Engineer: The target is the ribosomal silencing factor RsfS from Bacillota.

Target sequence: MELSPHDLAMAMAEILLNKKAIDVQVLRIGDLSVLADYFVICTGSSSTQVKSLAEEVESRLSERGIEPHHIEGHRSTSWILLDYSSVVLHVFYQESREFYRLEHMWADAEKLDLSALGRA

Starting nanobody: EVKLVESGGGLVQPGGSLRLSCAASGFTFRYYLDGWYRQTPGKQRDLVADISTGGTTSYGDSVKGRFTISRDNTKNTVYLQMNSLKPEDTAVYYCARNVYTRGGPDPYWGQGTQVTVSS

Predicted starting complex, target first:
């Protein structure tokens, strides 16, 4: 059984938090745009961690039969995009996150509460 | 063809005011982040102010209270009202529009307009 867009976004966030991603945010985009229902945004502490975070999410979701529709890596910016259609994951190195200002672009979007994910 | 054209720069005395304009054309995206950046020789571009499609603004610390970003959607034009100008505000000011596509954020830049604050 497939995950709802909400549950998929929260599953990604949990994987990222467990892998020690920095500043994980889930934005509800579906009320503002037809491009996706949710964005998941995080920061890796190094270009190596950026790759590792993206690979972990992809690997863990693949174990559940969930595959991305599109993957994009930006060699010069240490930024990886995983497009799961209803949910889009952005993994940034800190400078790339500051440069693209994605959460400022979507400042009107609801930010989901992630505190429950730490309460196993 | 997408295009950003800045205007309104010039020479002004300390304490003076200028209003920069950035006319945007050719964009078809419904969500974007408009902003003003500035750059002095040998330094990176610094954020001055930005404004979301929904009107949420943010400002660099050195300009808070002195500069105001706004947008006129009927003219597709972004403004930067600069008051109480100081010599350290001297820079080339760039307009930017950051759009979001299926490939992620995609920023576009104008060519810049010089602002010089000198007595």
């Amino acid at each position: 059984m497939e995950l709802s867009p909400h549950d998929l976004a929260m599953a990604m966030a949990e994987i990222l938090l467990n892998k020690k991603a920095i500043d994980v945010q889930v934005l509800r985009i579906g009320d503002l745009s037809v491009l996706a229902d949710y964005f998941v945004i995080c920061t890796g502490s190094s270009s190596t961690q950026v790759k590792s975070l993206a690979e972990e999410v992809e690997s863990r979701l693949s174990e559940r039969g969930i595959e991305p529709h599109h993957i994009e890596g930006h060699r010069s910016t240490s930024w990886i995009l995983l497009d799961y259609s209803s949910v889009v994951l952005h993994v940034f190195y800190q400078e790339s996150r500051e440069f693209y200002r994605l959460e400022h672009m979507w400042a009107d979007a609801e930010k989901l509460d992630l505190s429950a994910l730490g309460r196993a | 063809e997408v295009k950003l054209v800045e205007s309104g720069g010039g020479l002004v005395q300390p304490g003076g005011s200028l209003r920069l304009s950035c006319a945007a054309s050719g964009f078809t995206f419904r969500y974007y982040l408009d902003g003003w950046y500035r750059q002095t020789p040998g330094k990176q571009r610094d954020l001055v102010a930005d404004i979301s499609t929904g009107g949420t603004t943010s400002y660099g610390d050195s300009v808070k209270g002195r500069f105001t970003i706004s947008r006129d959607n009927t003219k597709n034009t972004v403004y930067l009202q600069m008051n109480s100008l100081k010599p350290e505000d001297t820079a080339v000011y760039y307009c930017a529009r950051n759009v979001y596509t299926r490939g992620g954020p995609d920023p576009y830049w104008g060519q810049g307009t010089q602002v010089t604050v000198s007595s």

Analyst: All structures and outcomes here come from computed predictions, not from measurements.

Engineer: Numbering each chain sequentially, what happens with asparagine in place of the binder's Tyr100 and tyrosine in place of Gly104, both in CDR3?

Analyst: The modelled interaction gets weaker. Binder Tyr100 lies among the target's Leu35, Phe39, Leu102, Met105 and Trp106 and hydrogen-bonds to His90. The smaller asparagine loses Phe39, His90 and Leu102. Tyr104 gains contact with target Glu72, Trp79 and Leu81, apparently without compensating. The starting design remains our reference.

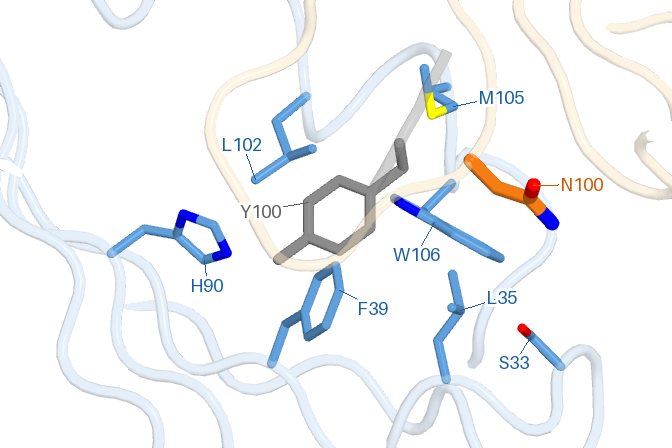
Asparagine (orange) in place of binder Tyr100 (gray), with target residues including Phe39, His90 and Leu102 in blue. The close-ups each come from a single predicted structure, whose polar contacts are dashed; the description keeps to bonds found in a majority of the models.

Engineer: What about histidine in place of Tyr32 in CDR1, with glutamate in place of Asp50 in CDR2?

Analyst: The predicted effect is positive, and this becomes the reference. Glu50 keeps the salt bridge to target Arg101 and, with its longer side chain, adds a hydrogen bond to His104. Position 32 only grazes target Met105 either way. Elsewhere, binder Tyr31 and Thr53 gain hydrogen bonds to the target backbone, while Ser58 loses its bond to Arg101. Glutamate is a plausible contributor, but the pair shares the credit.

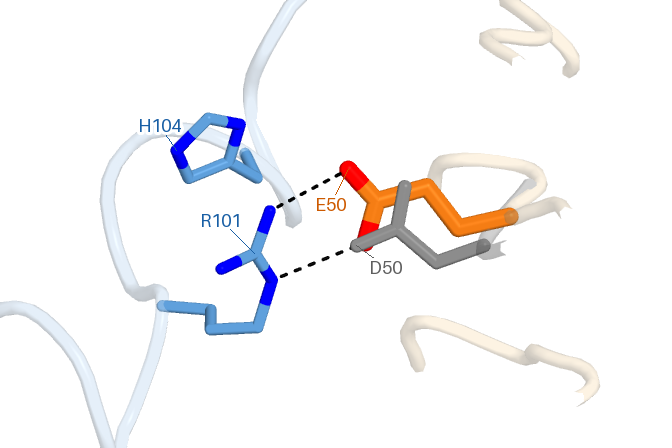
Glutamate in place of Asp50, with target Arg101 and His104.

Engineer: And isoleucine in place of Ser52, in CDR2?

Analyst: That is predicted to destabilize the complex. Serine's hydroxyl hydrogen-bonds to target Asp108, whereas isoleucine rests against Met105. The bond from Glu50 to target His104 also disappears, as does Thr53's backbone pairing with Met105, suggesting that the added bulk disturbs its neighbors.

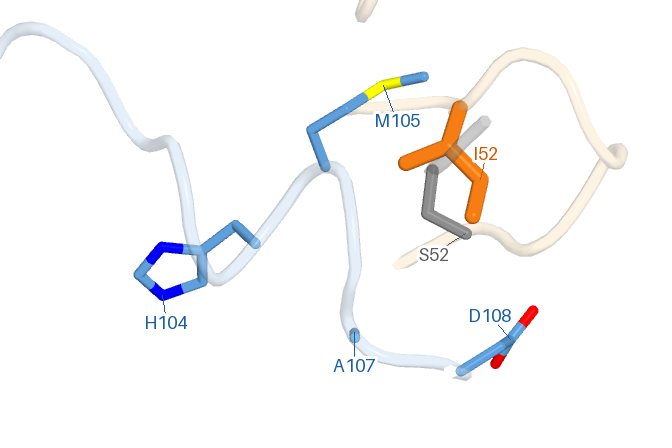
Isoleucine in place of Ser52, with target Met105 and Asp108.

Engineer: How does valine in place of Pro107, in CDR3, fare?

Analyst: It is expected to enhance affinity, so Val107 joins the reference. Both residues lie against the target's Phe99 and Tyr100. The difference appears at binder Asn98, which gives up contact with target Met105 and gains a hydrogen bond to the Phe99 backbone. Removing proline's constraint may let the loop settle better.

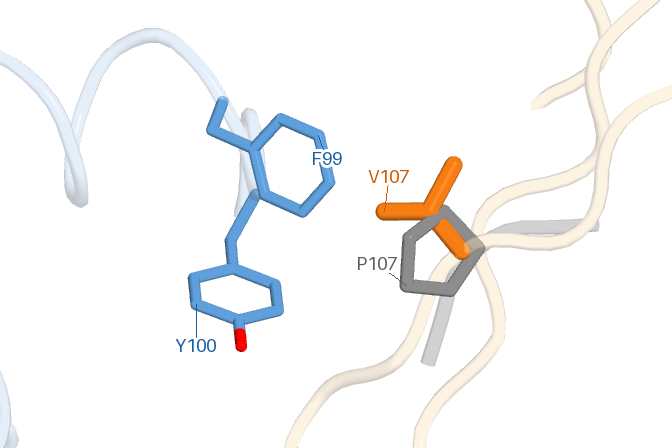
Valine in place of Pro107, with target Phe99 and Tyr100.

Engineer: Suppose CDR3 has serine in place of Tyr100 and leucine in place of Arg102.

Analyst: This candidate is predicted to be harmful. Serine touches target Met105 and Trp106 but loses the ring's contacts with Leu35, Phe39, His90 and Leu102. The new leucine reaches Leu35, where arginine only skimmed His70, but binder Tyr31 loses its hold on target residues 33 to 35. The missing ring probably outweighs the gain.

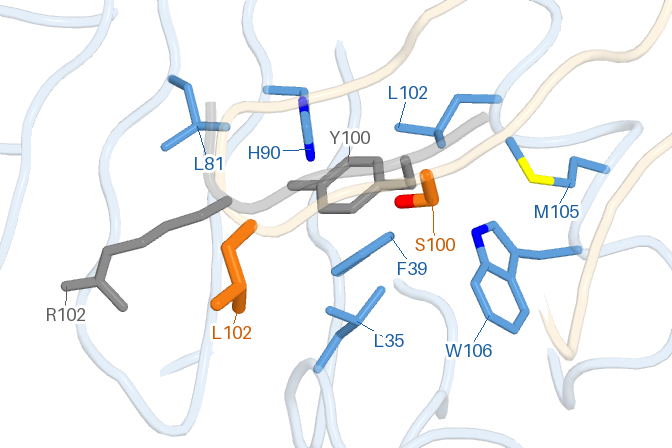
Serine and leucine in place of binder Tyr100 and Arg102, with target Leu35, Phe39 and His90.

Engineer: What does asparagine in place of Tyr31 do in CDR1?

Analyst: It is predicted to be harmless but brings no gain, so the reference keeps tyrosine. Asparagine retains contact with target Trp106 while losing Ser33, Leu35 and the hydrogen bond to the Val34 backbone. Those contacts seem to contribute little.

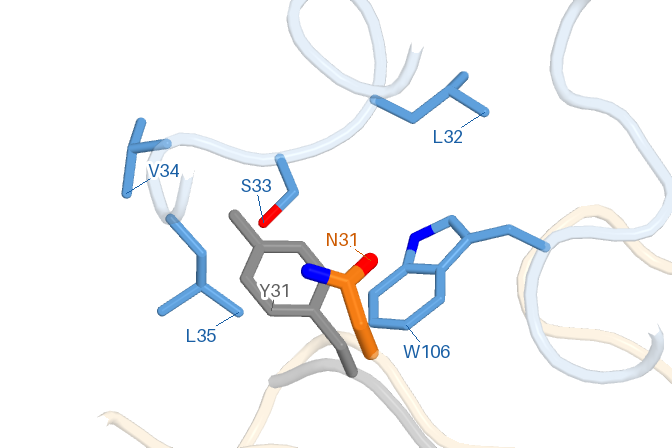
Asparagine in place of Tyr31, with target Ser33, Val34, Leu35 and Trp106.

Engineer: And histidine in place of Pro105, in CDR3?

Analyst: The modelled interaction gets much weaker. Proline fits against the target's aromatic Trp79, Phe92 and Tyr100, and histidine loses Phe92. Binder Asn98 also loses its hydrogen bonds to the target backbone, and binder Tyr100 its bond to His90. The compact, rigid proline may position the whole loop.

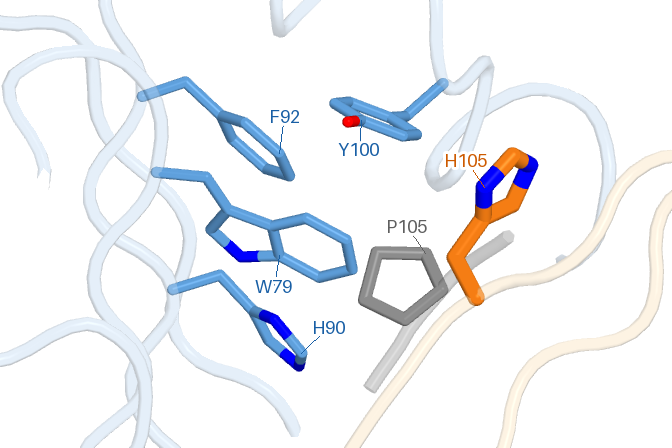
Histidine in place of Pro105, with target Trp79, Phe92 and Tyr100.

Engineer: What about tryptophan in place of Glu50, with lysine in place of CDR3's Gly103?

Analyst: Together they are expected to reduce affinity. Tryptophan lies against target Arg101 and His104, but glutamate's salt bridge and hydrogen bond are gone. Lys103 makes firmer contact with target Glu72 than glycine does, without forming a salt bridge. Losing the charge pairing at position 50 is a likely cost, though neither substitution is isolated.

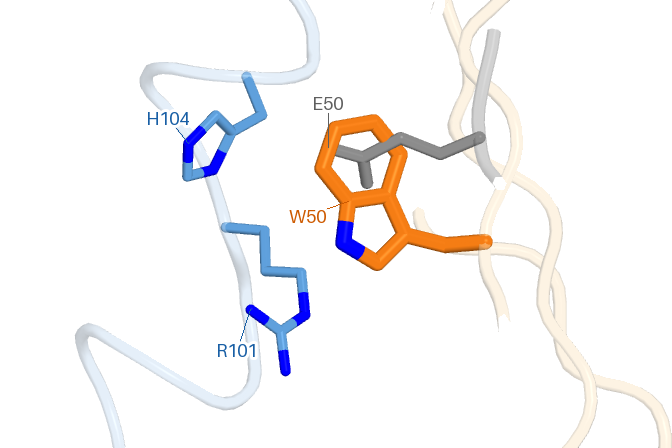
Tryptophan in place of Glu50, with target Arg101 and His104.

Engineer: Take aspartate in place of Glu50 and valine in place of Pro105.

Analyst: The predicted effect is strongly negative. Aspartate keeps the bridge to target Arg101 but loses the His104 bond, and valine, like histidine before it, misses target Phe92. Binder Ser52 and Thr53 lose their hydrogen bonds too. Hydrophobic character alone may be insufficient at 105, although aspartate could share the blame.

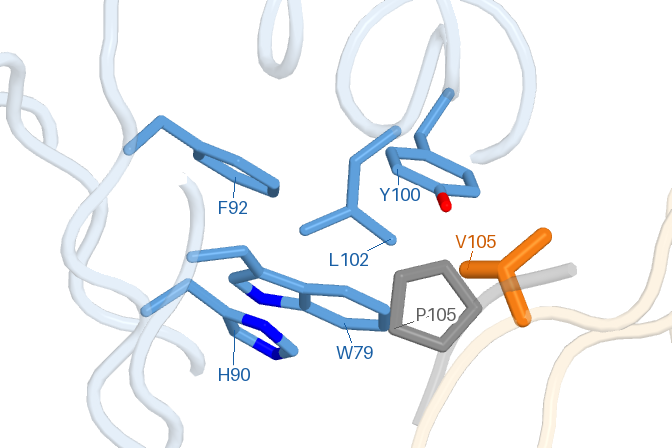
Valine in place of Pro105, with target Trp79, Phe92 and Tyr100.

Engineer: What happens with just lysine in place of the binder's Tyr100?

Analyst: It is predicted to destabilize the complex greatly. No reliable binding arrangement emerges, so lysine's contacts cannot be described. Tyrosine occupies a largely hydrophobic pocket around target Leu35, Phe39 and Leu102, which probably suits a flexible, charged side chain poorly.

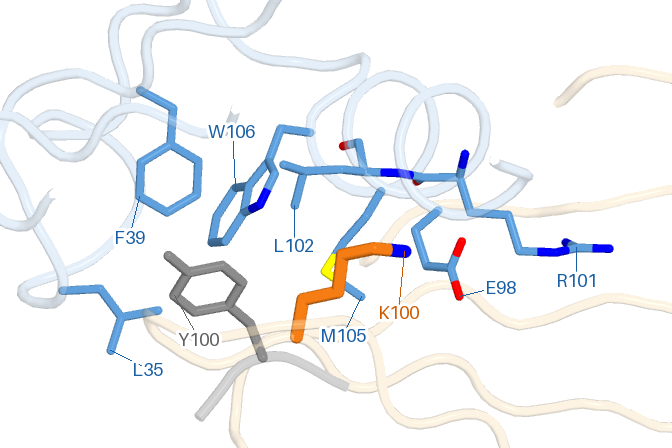
Lysine in place of binder Tyr100, with target Leu35, Phe39 and Leu102.

Engineer: How about valine in place of both Thr53 in CDR2 and Gly103 in CDR3?

Analyst: The modelled interaction gets stronger, making this the reference. Val53 gives up threonine's side-chain hydrogen bond but keeps the backbone pairing with target Met105, and adds nonpolar contact with Met105 and Trp106. Val103 settles against target Glu72, which glycine hardly reaches. Closer packing at either site could explain the gain.

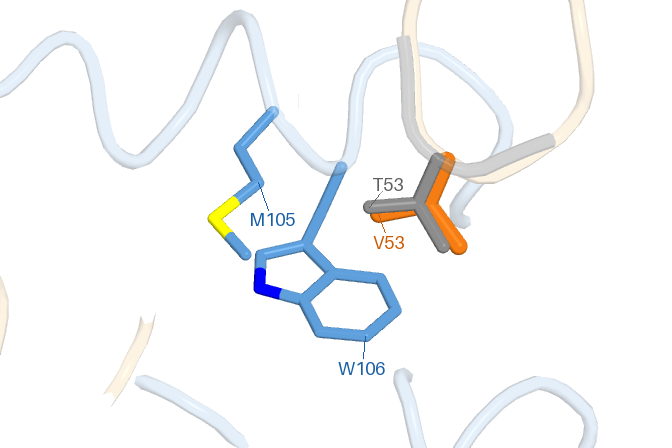
Valine in place of Thr53, with target Met105 and Trp106.

Engineer: And lysine in place of Ser52, with phenylalanine in place of Val107?

Analyst: That pair is expected to reduce affinity sharply. Lysine touches target His104 and Ala107, but loses serine's bond to Asp108 and forms no salt bridge there. Phenylalanine finds no stable contact, leaving target Phe99 and Tyr100, and binder Asn98 loses its bond to Phe99. Both replacements may be too large.

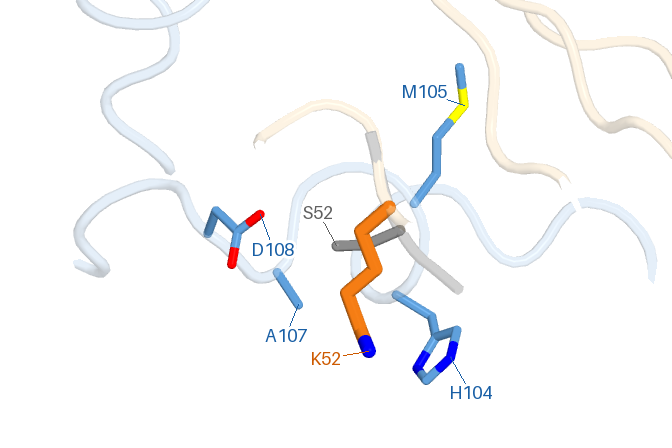
Lysine in place of Ser52, with target His104, Ala107 and Asp108.

Engineer: What of isoleucine in place of Ser52 and tryptophan in place of binder Tyr100?

Analyst: This candidate is predicted to be very harmful. Its placement on the target is too uncertain for contacts to explain the result. It removes the hydroxyls that bond to target Asp108 and His90, but isoleucine is already unfavorable alone, so tryptophan's share is unclear.

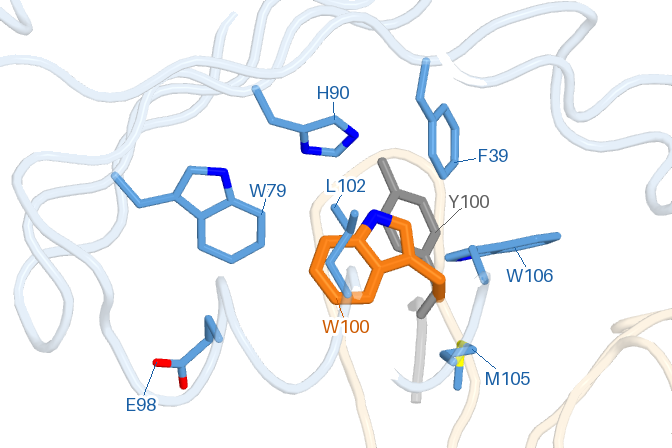
Tryptophan in place of binder Tyr100, with target Phe39, His90 and Leu102.

Engineer: Suppose we have aspartate in place of Glu50 and proline in place of Val107.

Analyst: The modelled interaction gets far weaker. Either acid bridges to target Arg101, and either residue at 107 meets target Phe99 and Tyr100. However, binder Asn98 loses its Phe99 bond and Pro105 loses target Phe92. This fits an effect of position 107 on loop shape, though the contacts hardly explain so large a drop.

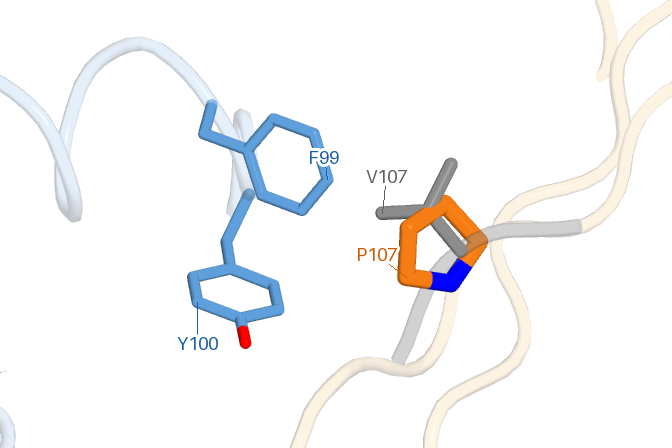
Proline in place of Val107, with target Phe99 and Tyr100.

Engineer: And histidine in place of Asn98 in CDR3, again with proline in place of Val107?

Analyst: The predicted effect is strongly negative. Asparagine hydrogen-bonds to the backbone of target Phe99 and Tyr100. Histidine keeps the Phe99 bond but merely leans against Tyr100 and Arg101. Pro107 loses target Tyr100, and Pro105 again loses Phe92. Either substitution could be spoiling the loop's fit.

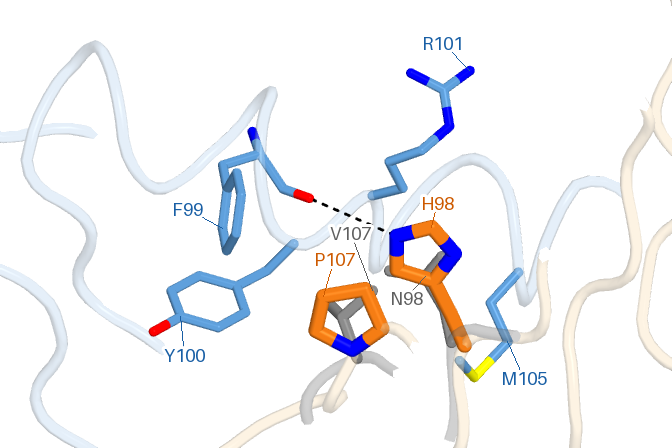
Histidine and proline in place of Asn98 and Val107, with target Phe99, Tyr100 and Arg101.

Engineer: What about aspartate in place of Glu50 with alanine in place of binder Tyr100?

Analyst: They are predicted to destabilize the complex severely. The bridge to target Arg101 survives, but alanine touches only Met105, giving up Leu35, Phe39, His90 and Leu102. A methyl group cannot fill the ring's space, which is probably the main cost.

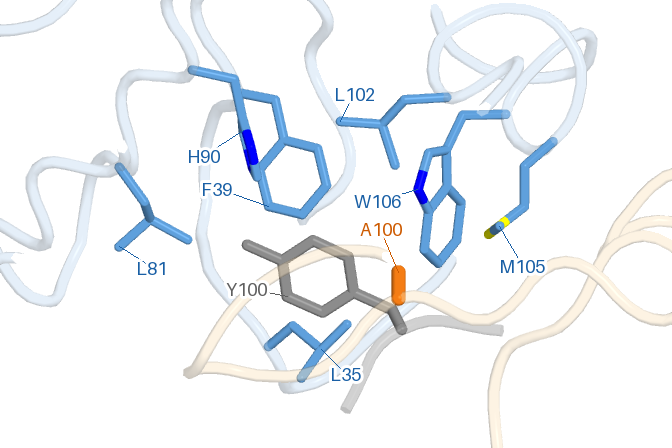
Alanine in place of binder Tyr100, with target Phe39, His90 and Met105.

Engineer: And phenylalanine in place of Leu33 in CDR1, with tryptophan in place of binder Tyr100?

Analyst: This is expected to reduce affinity greatly. Phenylalanine meets target Arg101, His104 and Met105, just as leucine does. Tryptophan keeps tyrosine's neighbors and adds target Leu81, but loses the His90 hydrogen bond. Binder Thr56, Asn98 and Pro105 also lose interactions, suggesting that the larger rings displace other parts of the interface.

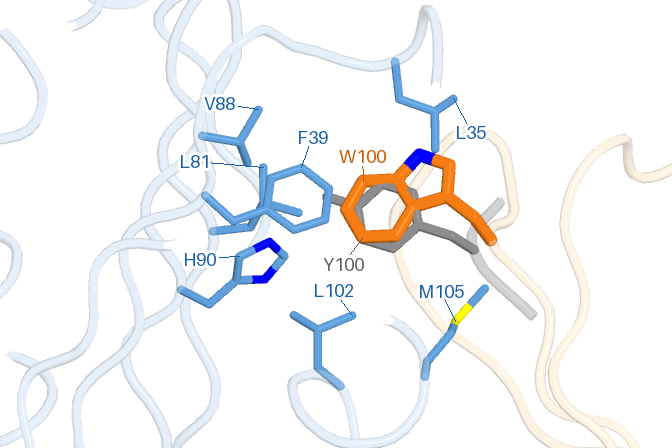
Tryptophan in place of binder Tyr100, with target Phe39, Leu81 and His90.

Engineer: Which design is best overall?

Analyst: The reference carrying His32, Glu50, Val53, Val103 and Val107. Its modelled interaction is far stronger than the starting design's, and its interface is predicted with confidence.

Final sequence: EVKLVESGGGLVQPGGSLRLSCAASGFTFRYHLDGWYRQTPGKQRDLVAEISVGGTTSYGDSVKGRFTISRDNTKNTVYLQMNSLKPEDTAVYYCARNVYTRVGPDVYWGQGTQVTVSS

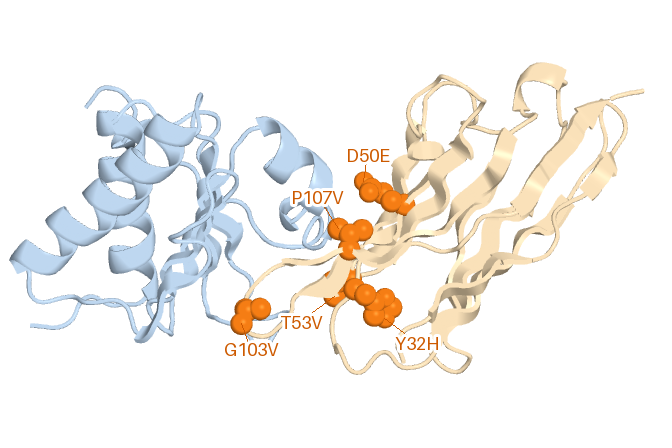
The final complex, with the target pale blue, the binder pale orange and side chains that differ from the start as orange spheres.

Engineer: What does this target want from a binder?

Analyst: In CDR3, the predictions favor tyrosine at 100, filling the pocket at target Leu35, Phe39 and Leu102 while bonding to His90. They also favor proline at 105 against target Phe92, asparagine at 98 bonding to the target backbone, and valine at 107 beside target Phe99 and Tyr100.

In CDR2, they favor glutamate at 50 facing target Arg101 and a small hydrogen-bonding residue, serine, at 52 facing Asp108. Valines at 53 and 103 are favored as a pair, while CDR1's position 31 tolerates losing its ring.

The predictions argue against shrinking or charging position 100, replacing Pro105, restoring proline at 107 and adding bulk at 52. Candidates with larger aromatics at 33, 50, 100 or 107 also fare worse, though each carries another substitution. Extra contact seems to help only when the central pocket and its surrounding hydrogen bonds stay largely intact.